A nanobody against a Faustovirus ubiquitin-like domain

The target is a ubiquitin-like domain-containing protein from Faustovirus, and the sequence used may be just one domain of it. The site considered here spans a stretch of β-strand, a helix and neighbouring loops.

Target sequence: MQIFTKGLYKGTFDVRGEVLWCDLIGAIIKRIPCATLDDIYVVYNGRCVDTDSRQTLTQIGLKDCATIDIFGRMRGSCVKCKTTDKK

The binder is a nanobody, numbered sequentially along its chain, with three variable loops called CDR1, CDR2 and CDR3.

Starting sequence: QVQLVESGGGLVQPRGSLRLSCAASGFTVSSYDMSWYRQAPGKEREMVSTIFGSIGGTNYSDSVKGRFTISRDNAKNTVYLHMNSLKPEDTAVYYCNADDGSYSPWGQGTQVTVSS

Computed backbone of the complex, before any changes:
Amino acid sequence: MQIFTKGLYKGTFDVRGEVLWCDLIGAIIKRIPCATLDDIYVVYNGRCVDTDSRQTLTQIGLKDCATIDIFGRMRGSCVKCKTTDKK
Amino acid sequence: QVQLVESGGGLVQPRGSLRLSCAASGFTVSSYDMSWYRQAPGKEREMVSTIFGSIGGTNYSDSVKGRFTISRDNAKNTVYLHMNSLKPEDTAVYYCNADDGSYSPWGQGTQVTVSS
């Protein structure tokens, strides 16, 4: 499937749907100079998706030609994106 | 004794095509994320495309999406960059490298010149 990225990295990833979300995010972060997982948050369909989720791209609900947005994190920004489902 | 040798560059007219080759020795290309980079005179080196050993699949920067195709031949331990619809702004020295930093030395690259 093709995945488009916007924001801090603008590109196209052609990967299989069984790839884990956290592994895709790891590949994206390597494209962003001097960035770590704590420096970004990721939005799909208007919702933050936890960057360390171990769901597959298909389980997250990504479809072919999906677009995900990569944003820079500021102090006091959304902390909930790091701990989805841990309550 | 890690080596990366880029080849296949040359002078080409606009909308032309070239295939670049990156022959590797001392490591297995399929075990790494392998990238093509380019550097035009007076500009910083920029990443163009990656073929992943980690997650599988490929990545392209927006500037080359739809025009360039990265591929790998594991039997020859070689990575290719197929460049189509070339533009004068694609003029640069092209390099390949592994993305994990373990292969920090850059080769001499291969010059691609697209006439204006």

Every structure and every effect on binding described here is computed, and none is measured. Each trial alters the baseline, meaning the best design so far. The first baseline is the starting design, which cannot be placed reliably on the target.

Trial 1 makes the changes G57->A in CDR2 and S102->R in CDR3, and the binder is predicted to bind about as before. Neither version has a dependable pose, so there are no contacts to compare. The baseline stays.

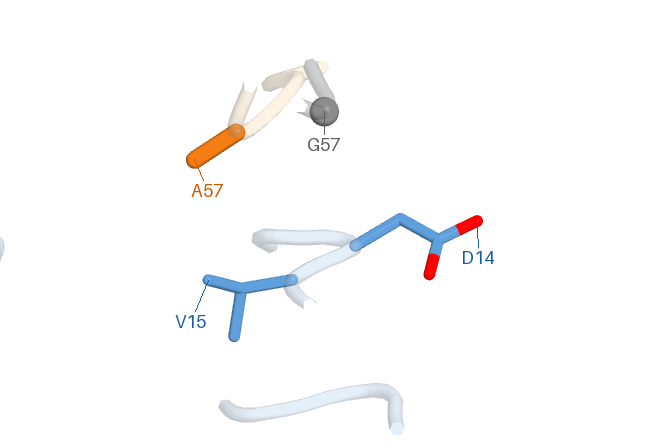
G57->A near target D14 and V15, with the old side chain gray, the new one orange and target residues blue. Only one of the repeated predictions is pictured each time, with dashes for its possible hydrogen bonds; the discussion ignores those that don't recur across predictions.

In trial 2, the form with I55->S and N59->V, both in CDR2, is predicted to perform worse than the baseline. One position loses a hydrophobic side chain and the other gains one, but the placement remains too uncertain to explain the decline.

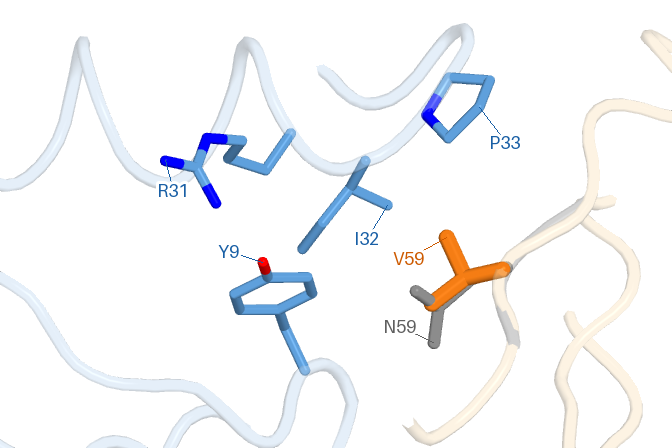
N59->V near target Y9, R31, I32 and P33, with the old binder laid onto the new pose.

Trial 3 compares I55->R and G57->A with the baseline, and the prediction is worse. CDR2 gains a positive charge and a methyl group, still without settling on the target. Both changes are dropped.

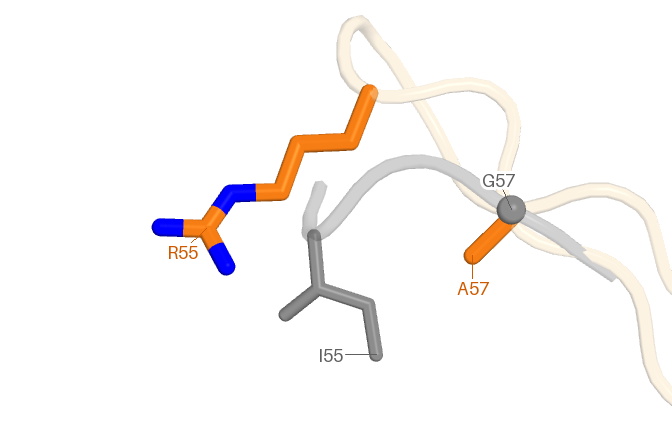
I55->R and G57->A, with the old binder laid onto the new pose and no target residue close enough to draw.

Next to the baseline, trial 4's variant, with D33->Y in CDR1 and T58->P and N59->D in CDR2, is expected to bind worse. It again lacks a trustworthy pose, so the cause is unknown, and the starting design remains the baseline.

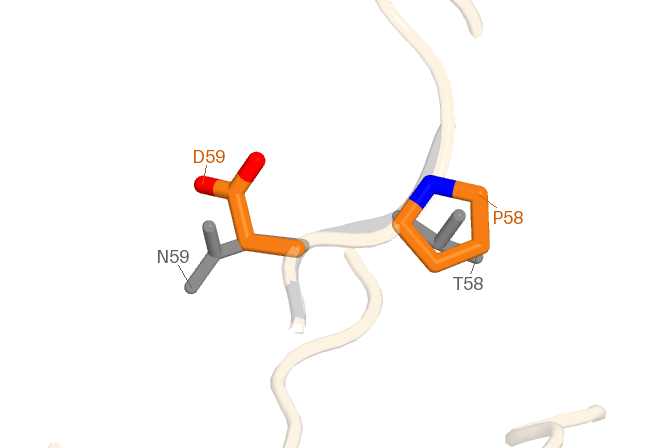
N59->D and T58->P, with the old binder laid onto the new pose and no target residue close enough to draw.

Trial 5 swaps in T58->Q and N59->F, and the result is a far stronger predicted binder. A well-defined pose appears. Binder Q58 forms a backbone-to-backbone hydrogen bond with target D14, while binder F59 lies against target Y9, K10, G11, T12 and F13.

Glycine has no side chain, so target G11 plausibly leaves room for a flat ring among aromatic neighbours. The bond at Q58 uses no side-chain atoms and does not tell us why glutamine would suit. The two changes share the credit, and both enter the baseline.

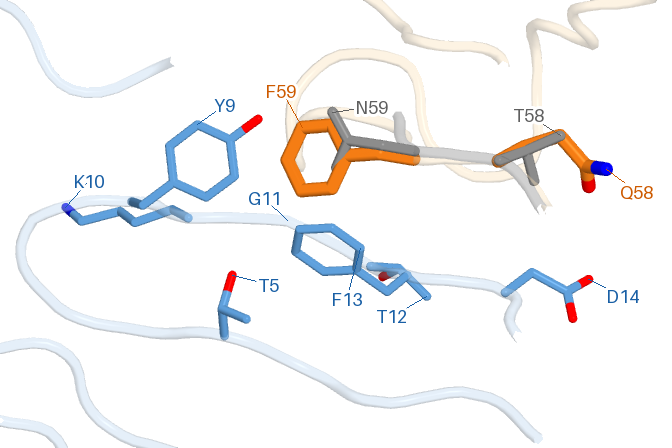
N59->F and T58->Q beside target T5 and the stretch from Y9 to D14.

Trial 6 brings G56->P into CDR2, and the binder is now predicted to bind less readily. The glycine only grazes target V15, whereas the proline rests against target V19. Proline restricts the backbone, which may cost this loop more than the new contact returns. The change is not kept.

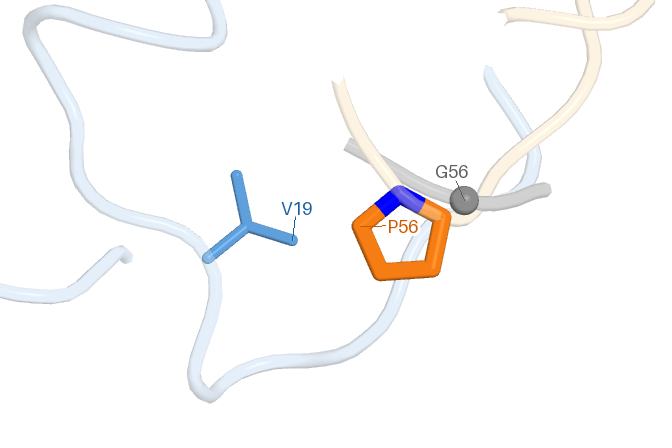
G56->P beside target V19.

In trial 7, the form with F52->D in CDR2 and D99->W in CDR3 is predicted to perform far worse. In the baseline, binder F52 sits against target F13 and A27, and binder D99 leans on target R31 and forms a salt bridge with it. The variant has no reliable pose. Putting a charge on a nonpolar patch and removing a charge pair could each be responsible.

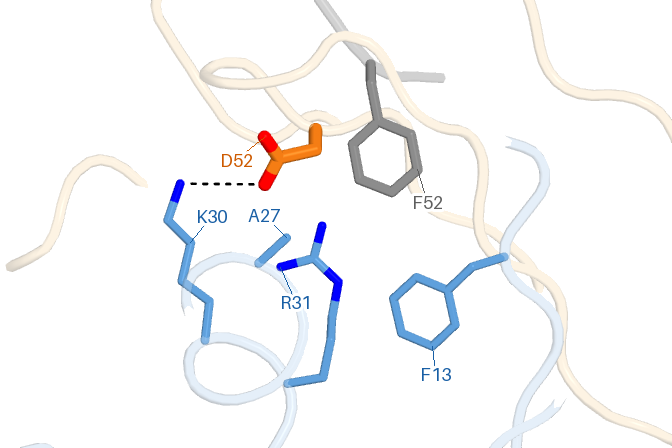
F52->D near target F13, A27, K30 and R31.

Trial 8 sets D33->W and I55->T against the baseline, and the computed result is far worse. Binder D33 normally pairs with target K30, and binder I55 nestles against target V19, D23 and L24. Tryptophan cannot form that salt bridge, and threonine offers less hydrophobic surface. The pose becomes uncertain, and we cannot divide the blame.

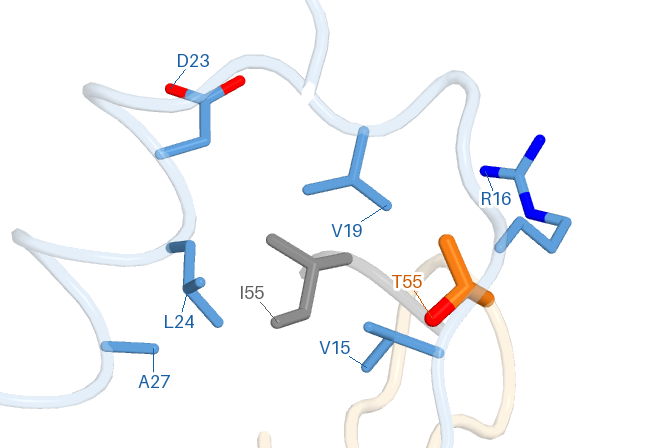
I55->T near target V19, D23, L24 and A27, with the variant laid onto the earlier design's pose.

Next to the baseline, trial 9's variant with D33->E and Q58->R is expected to bind far worse. Binder R58 keeps the backbone bond to target D14, and the longer E33 forms salt bridges with target R31 as well as K30. Binder D100 replaces D99 as a partner of R31, and binder F59 loses touch with target K10. This rearrangement may be the cost, though neither change is isolated. Extra salt bridges do not guarantee a better prediction.

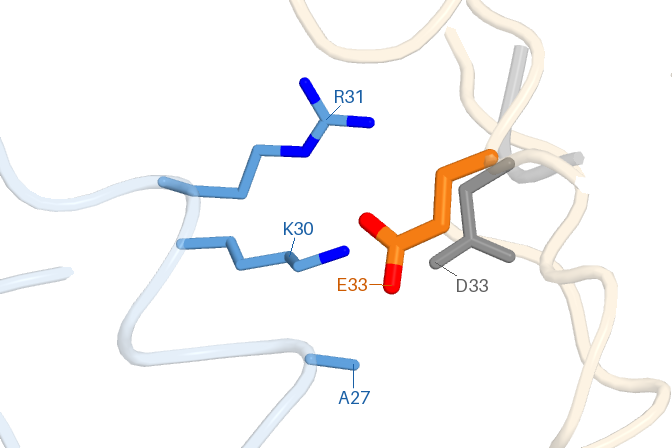
D33->E near target A27, K30 and R31.

Trial 10 swaps in F59->Y alone, giving a far weaker predicted binder. The added hydroxyl comes with hydrogen bonds to target Y9 and the backbone of K10, but the ring no longer lies against K10 or T12. Elsewhere, binder M47 leaves target Y9, binder F52 leaves target A27, and target R31 again trades binder D99 for D100. Accommodating the hydroxyl seems to disturb a close fit, so phenylalanine stays.

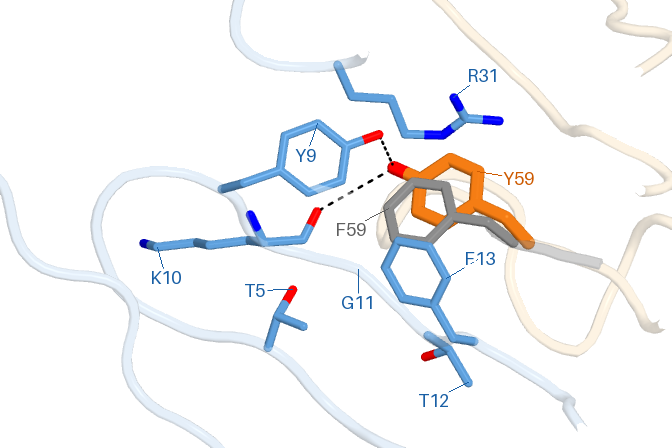
F59->Y among target T5, Y9 to F13, and R31.

Trial 11 makes G57->A by itself, and the binder is predicted to bind more readily. The glycine only brushes target D14, while the alanine meets target F13 and V15. Framework residue D62 of the binder gains a salt bridge with target K10, although binder M47 loses contact with target Y9.

The methyl group probably fills a small hydrophobic gap and may steady the loop. In trials 1 and 3, this change had other companions and no established interface to improve. A57 now joins the baseline.

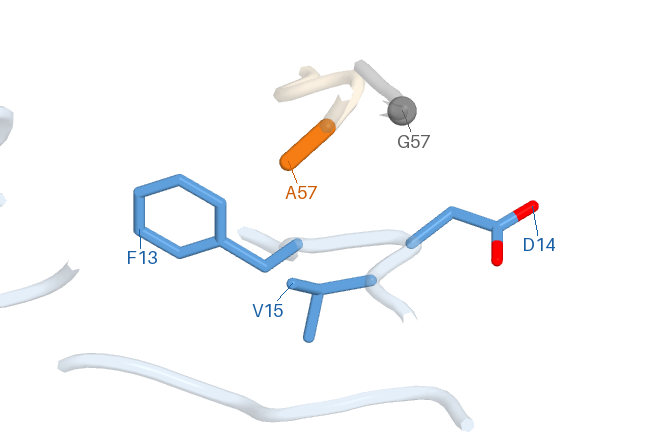
G57->A beside target F13, D14 and V15.

In trial 12, the form with I55->M and D99->E is predicted to perform far worse. By now binder I55 also reaches target A27. Methionine retains target V19, D23 and L24 but misses A27. Binder E99 keeps the salt bridge to target R31, while binder F52 loses its contact with that arginine. Both changes preserve chemical class, which suggests that shape or length matters at one or both positions.

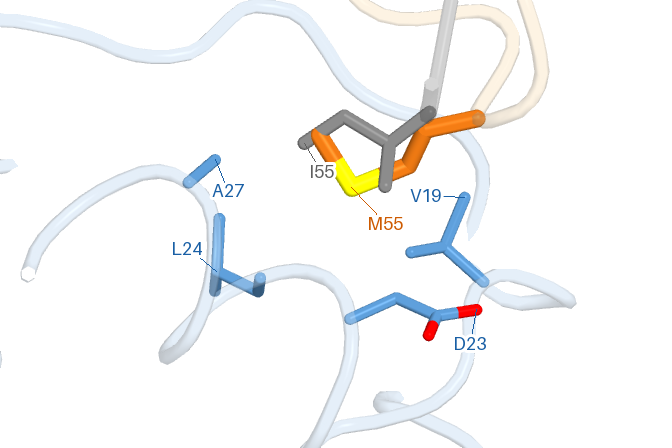
I55->M near target V19, D23, L24 and A27.

Trial 13 compares Q58->T, F59->N and S102->P with the baseline, and the prediction is far worse. The pose is no longer dependable. Binder S102 has no lasting target contact, whereas the other two changes undo trial 5. Losing the ring's broad contact with the target strand is a likely cause, though it is not isolated here.

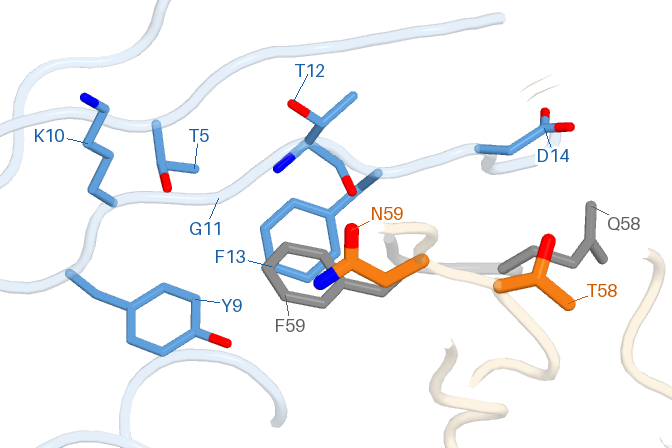
F59->N and Q58->T near target T5 and Y9 to D14.

Next to the baseline, trial 14's I55->L variant is expected to bind worse. Like methionine, leucine touches target V19, D23 and L24 but not A27. Leucine and isoleucine have the same atoms, so isoleucine's branch close to the backbone probably fits this helix surface better. I55 stays.

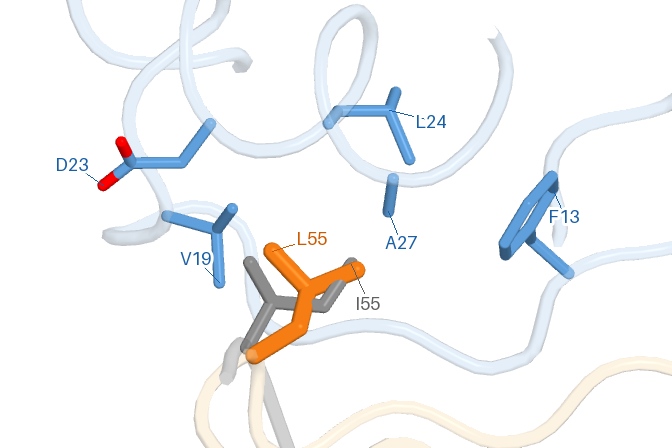
I55->L near target F13, V19, D23, L24 and A27.

Trial 15 swaps in F59->G, which yields a far weaker predicted binder. The ring's contact along target Y9 to F13 shrinks to a light touch on T12 and F13, and the pose shifts. Binder M47 and T50 now meet target R31, while binder I55 loses target L24 and binder D62 loses its salt bridge to target K10. This single change suggests that the ring holds the whole binder in register.

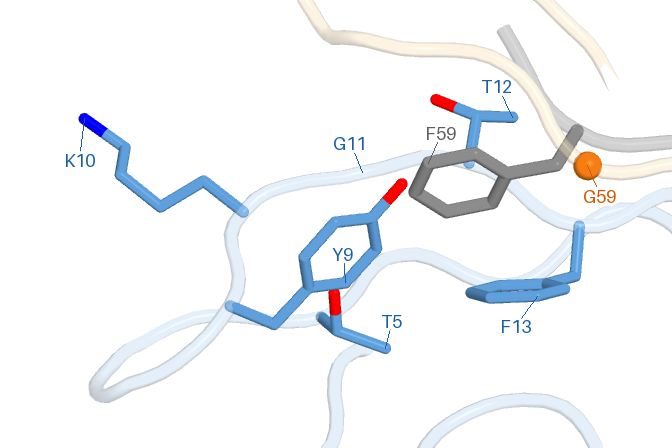
F59->G near target T5 and Y9 to F13.

Trial 16 introduces F52->Q, F59->L and D99->E, and the binder is predicted to bind far less readily. It gives up the ring against target F13, A27 and R31 and the ring along the strand, and lengthens an acidic partner of R31. No convincing pose remains. This fits a need for the aromatic residues without testing either separately.

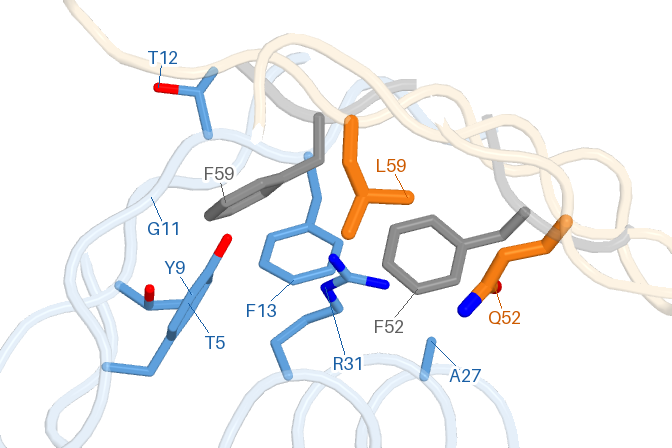
F59->L and F52->Q near target Y9, G11, T12, F13, A27 and R31.

In trial 17, the D100->Q form, altered in CDR3, is predicted to perform on a par with the baseline. Binder D100 has a salt bridge with target R31 in this baseline, and glutamine makes no lasting contact. The bridge seems dispensable, perhaps because binder D99 also pairs with R31. The baseline keeps D100.

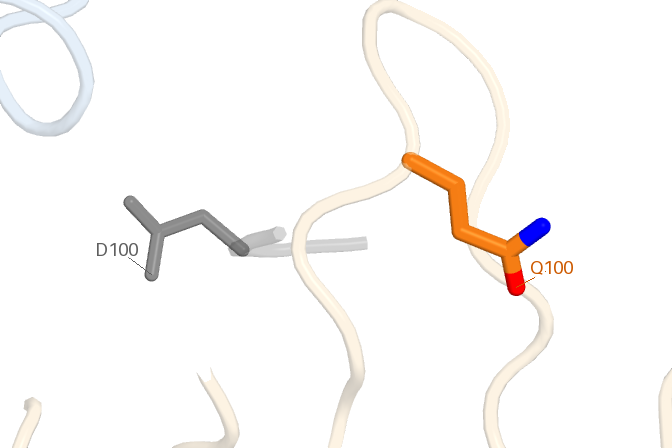
D100->Q, with the old binder laid onto the new pose and no target residue close enough to draw.

Trial 18 sets D33->S, F52->V and Q58->N against the baseline, and the computed result is far worse. All three side chains shrink, removing an acid that pairs with target K30 and the ring beside target F13, A27 and R31. With the pose now unreliable, we cannot tell whether the backbone bond to target D14 survives or which change matters most.

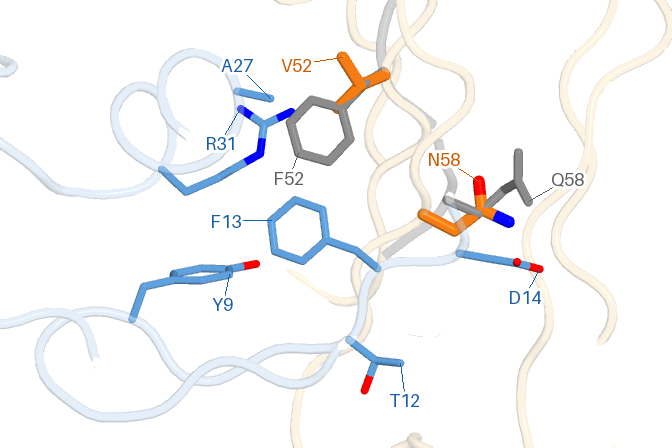
F52->V and Q58->N near target Y9, T12, F13, D14, A27 and R31.

Next to the baseline, trial 19's variant, with G56->P in CDR2 and G101->R and S102->R in CDR3, is expected to bind better. Binder P56 rests on target V19, where the glycine has no steady contact. Positions 101 and 102 have no lasting target contact before or after, yet nearby binder D99 now lies against target R31 and binder D100 pairs with target K30.

Proline alone was unfavourable in trial 6, before A57 was present, so its effect may depend on its neighbour. Alternatively, the arginines may help indirectly by reshaping CDR3. The contacts do not decide this, and all three changes are kept.

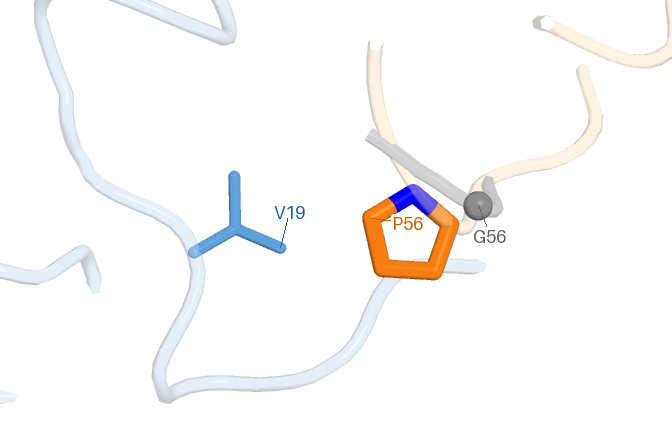
G56->P beside target V19.

The trial 19 design is the best overall, with a confidently modelled interface and far better predicted binding than the start. It carries G56->P, G57->A, T58->Q, N59->F, G101->R and S102->R.

Final sequence: QVQLVESGGGLVQPRGSLRLSCAASGFTVSSYDMSWYRQAPGKEREMVSTIFGSIPAQFYSDSVKGRFTISRDNAKNTVYLHMNSLKPEDTAVYYCNADDRRYSPWGQGTQVTVSS

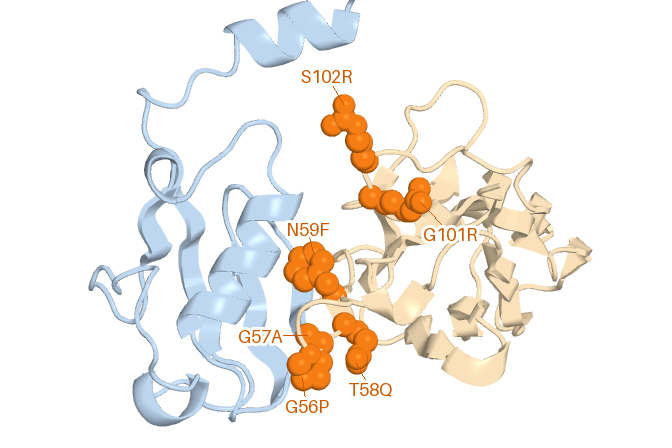
The whole final complex, with the target pale blue, the binder pale orange and side chains that differ from the start as orange spheres.

For this target, the predictions favor an interface built around CDR2. The clearest preferences are phenylalanine at binder position 59, lying along target Y9 to F13, isoleucine at 55 against the helix and V19, and alanine over glycine at 57 beside target V15. Binder Q58 and framework Y60 make backbone bonds to target D14 and T12, and framework K65 also rests on T12.

The best design keeps binder F52 against target F13, A27 and R31, and answers the target's positive charges with aspartates: binder D33 for K30, D99 for R31 and D62 for K10. The evidence for F52, D33 and D99 comes only from combined changes, and D62 is never varied. Binder D100 appears more tolerant, and P56 is supported only alongside A57 and the CDR3 arginines.

The predictions argue against adding a hydroxyl to the ring at 59, removing that ring, or replacing I55 even with a similar hydrophobic residue. They also advise caution in lengthening D33 or D99. On this surface they favor a close fit of shape over simply adding polar contacts.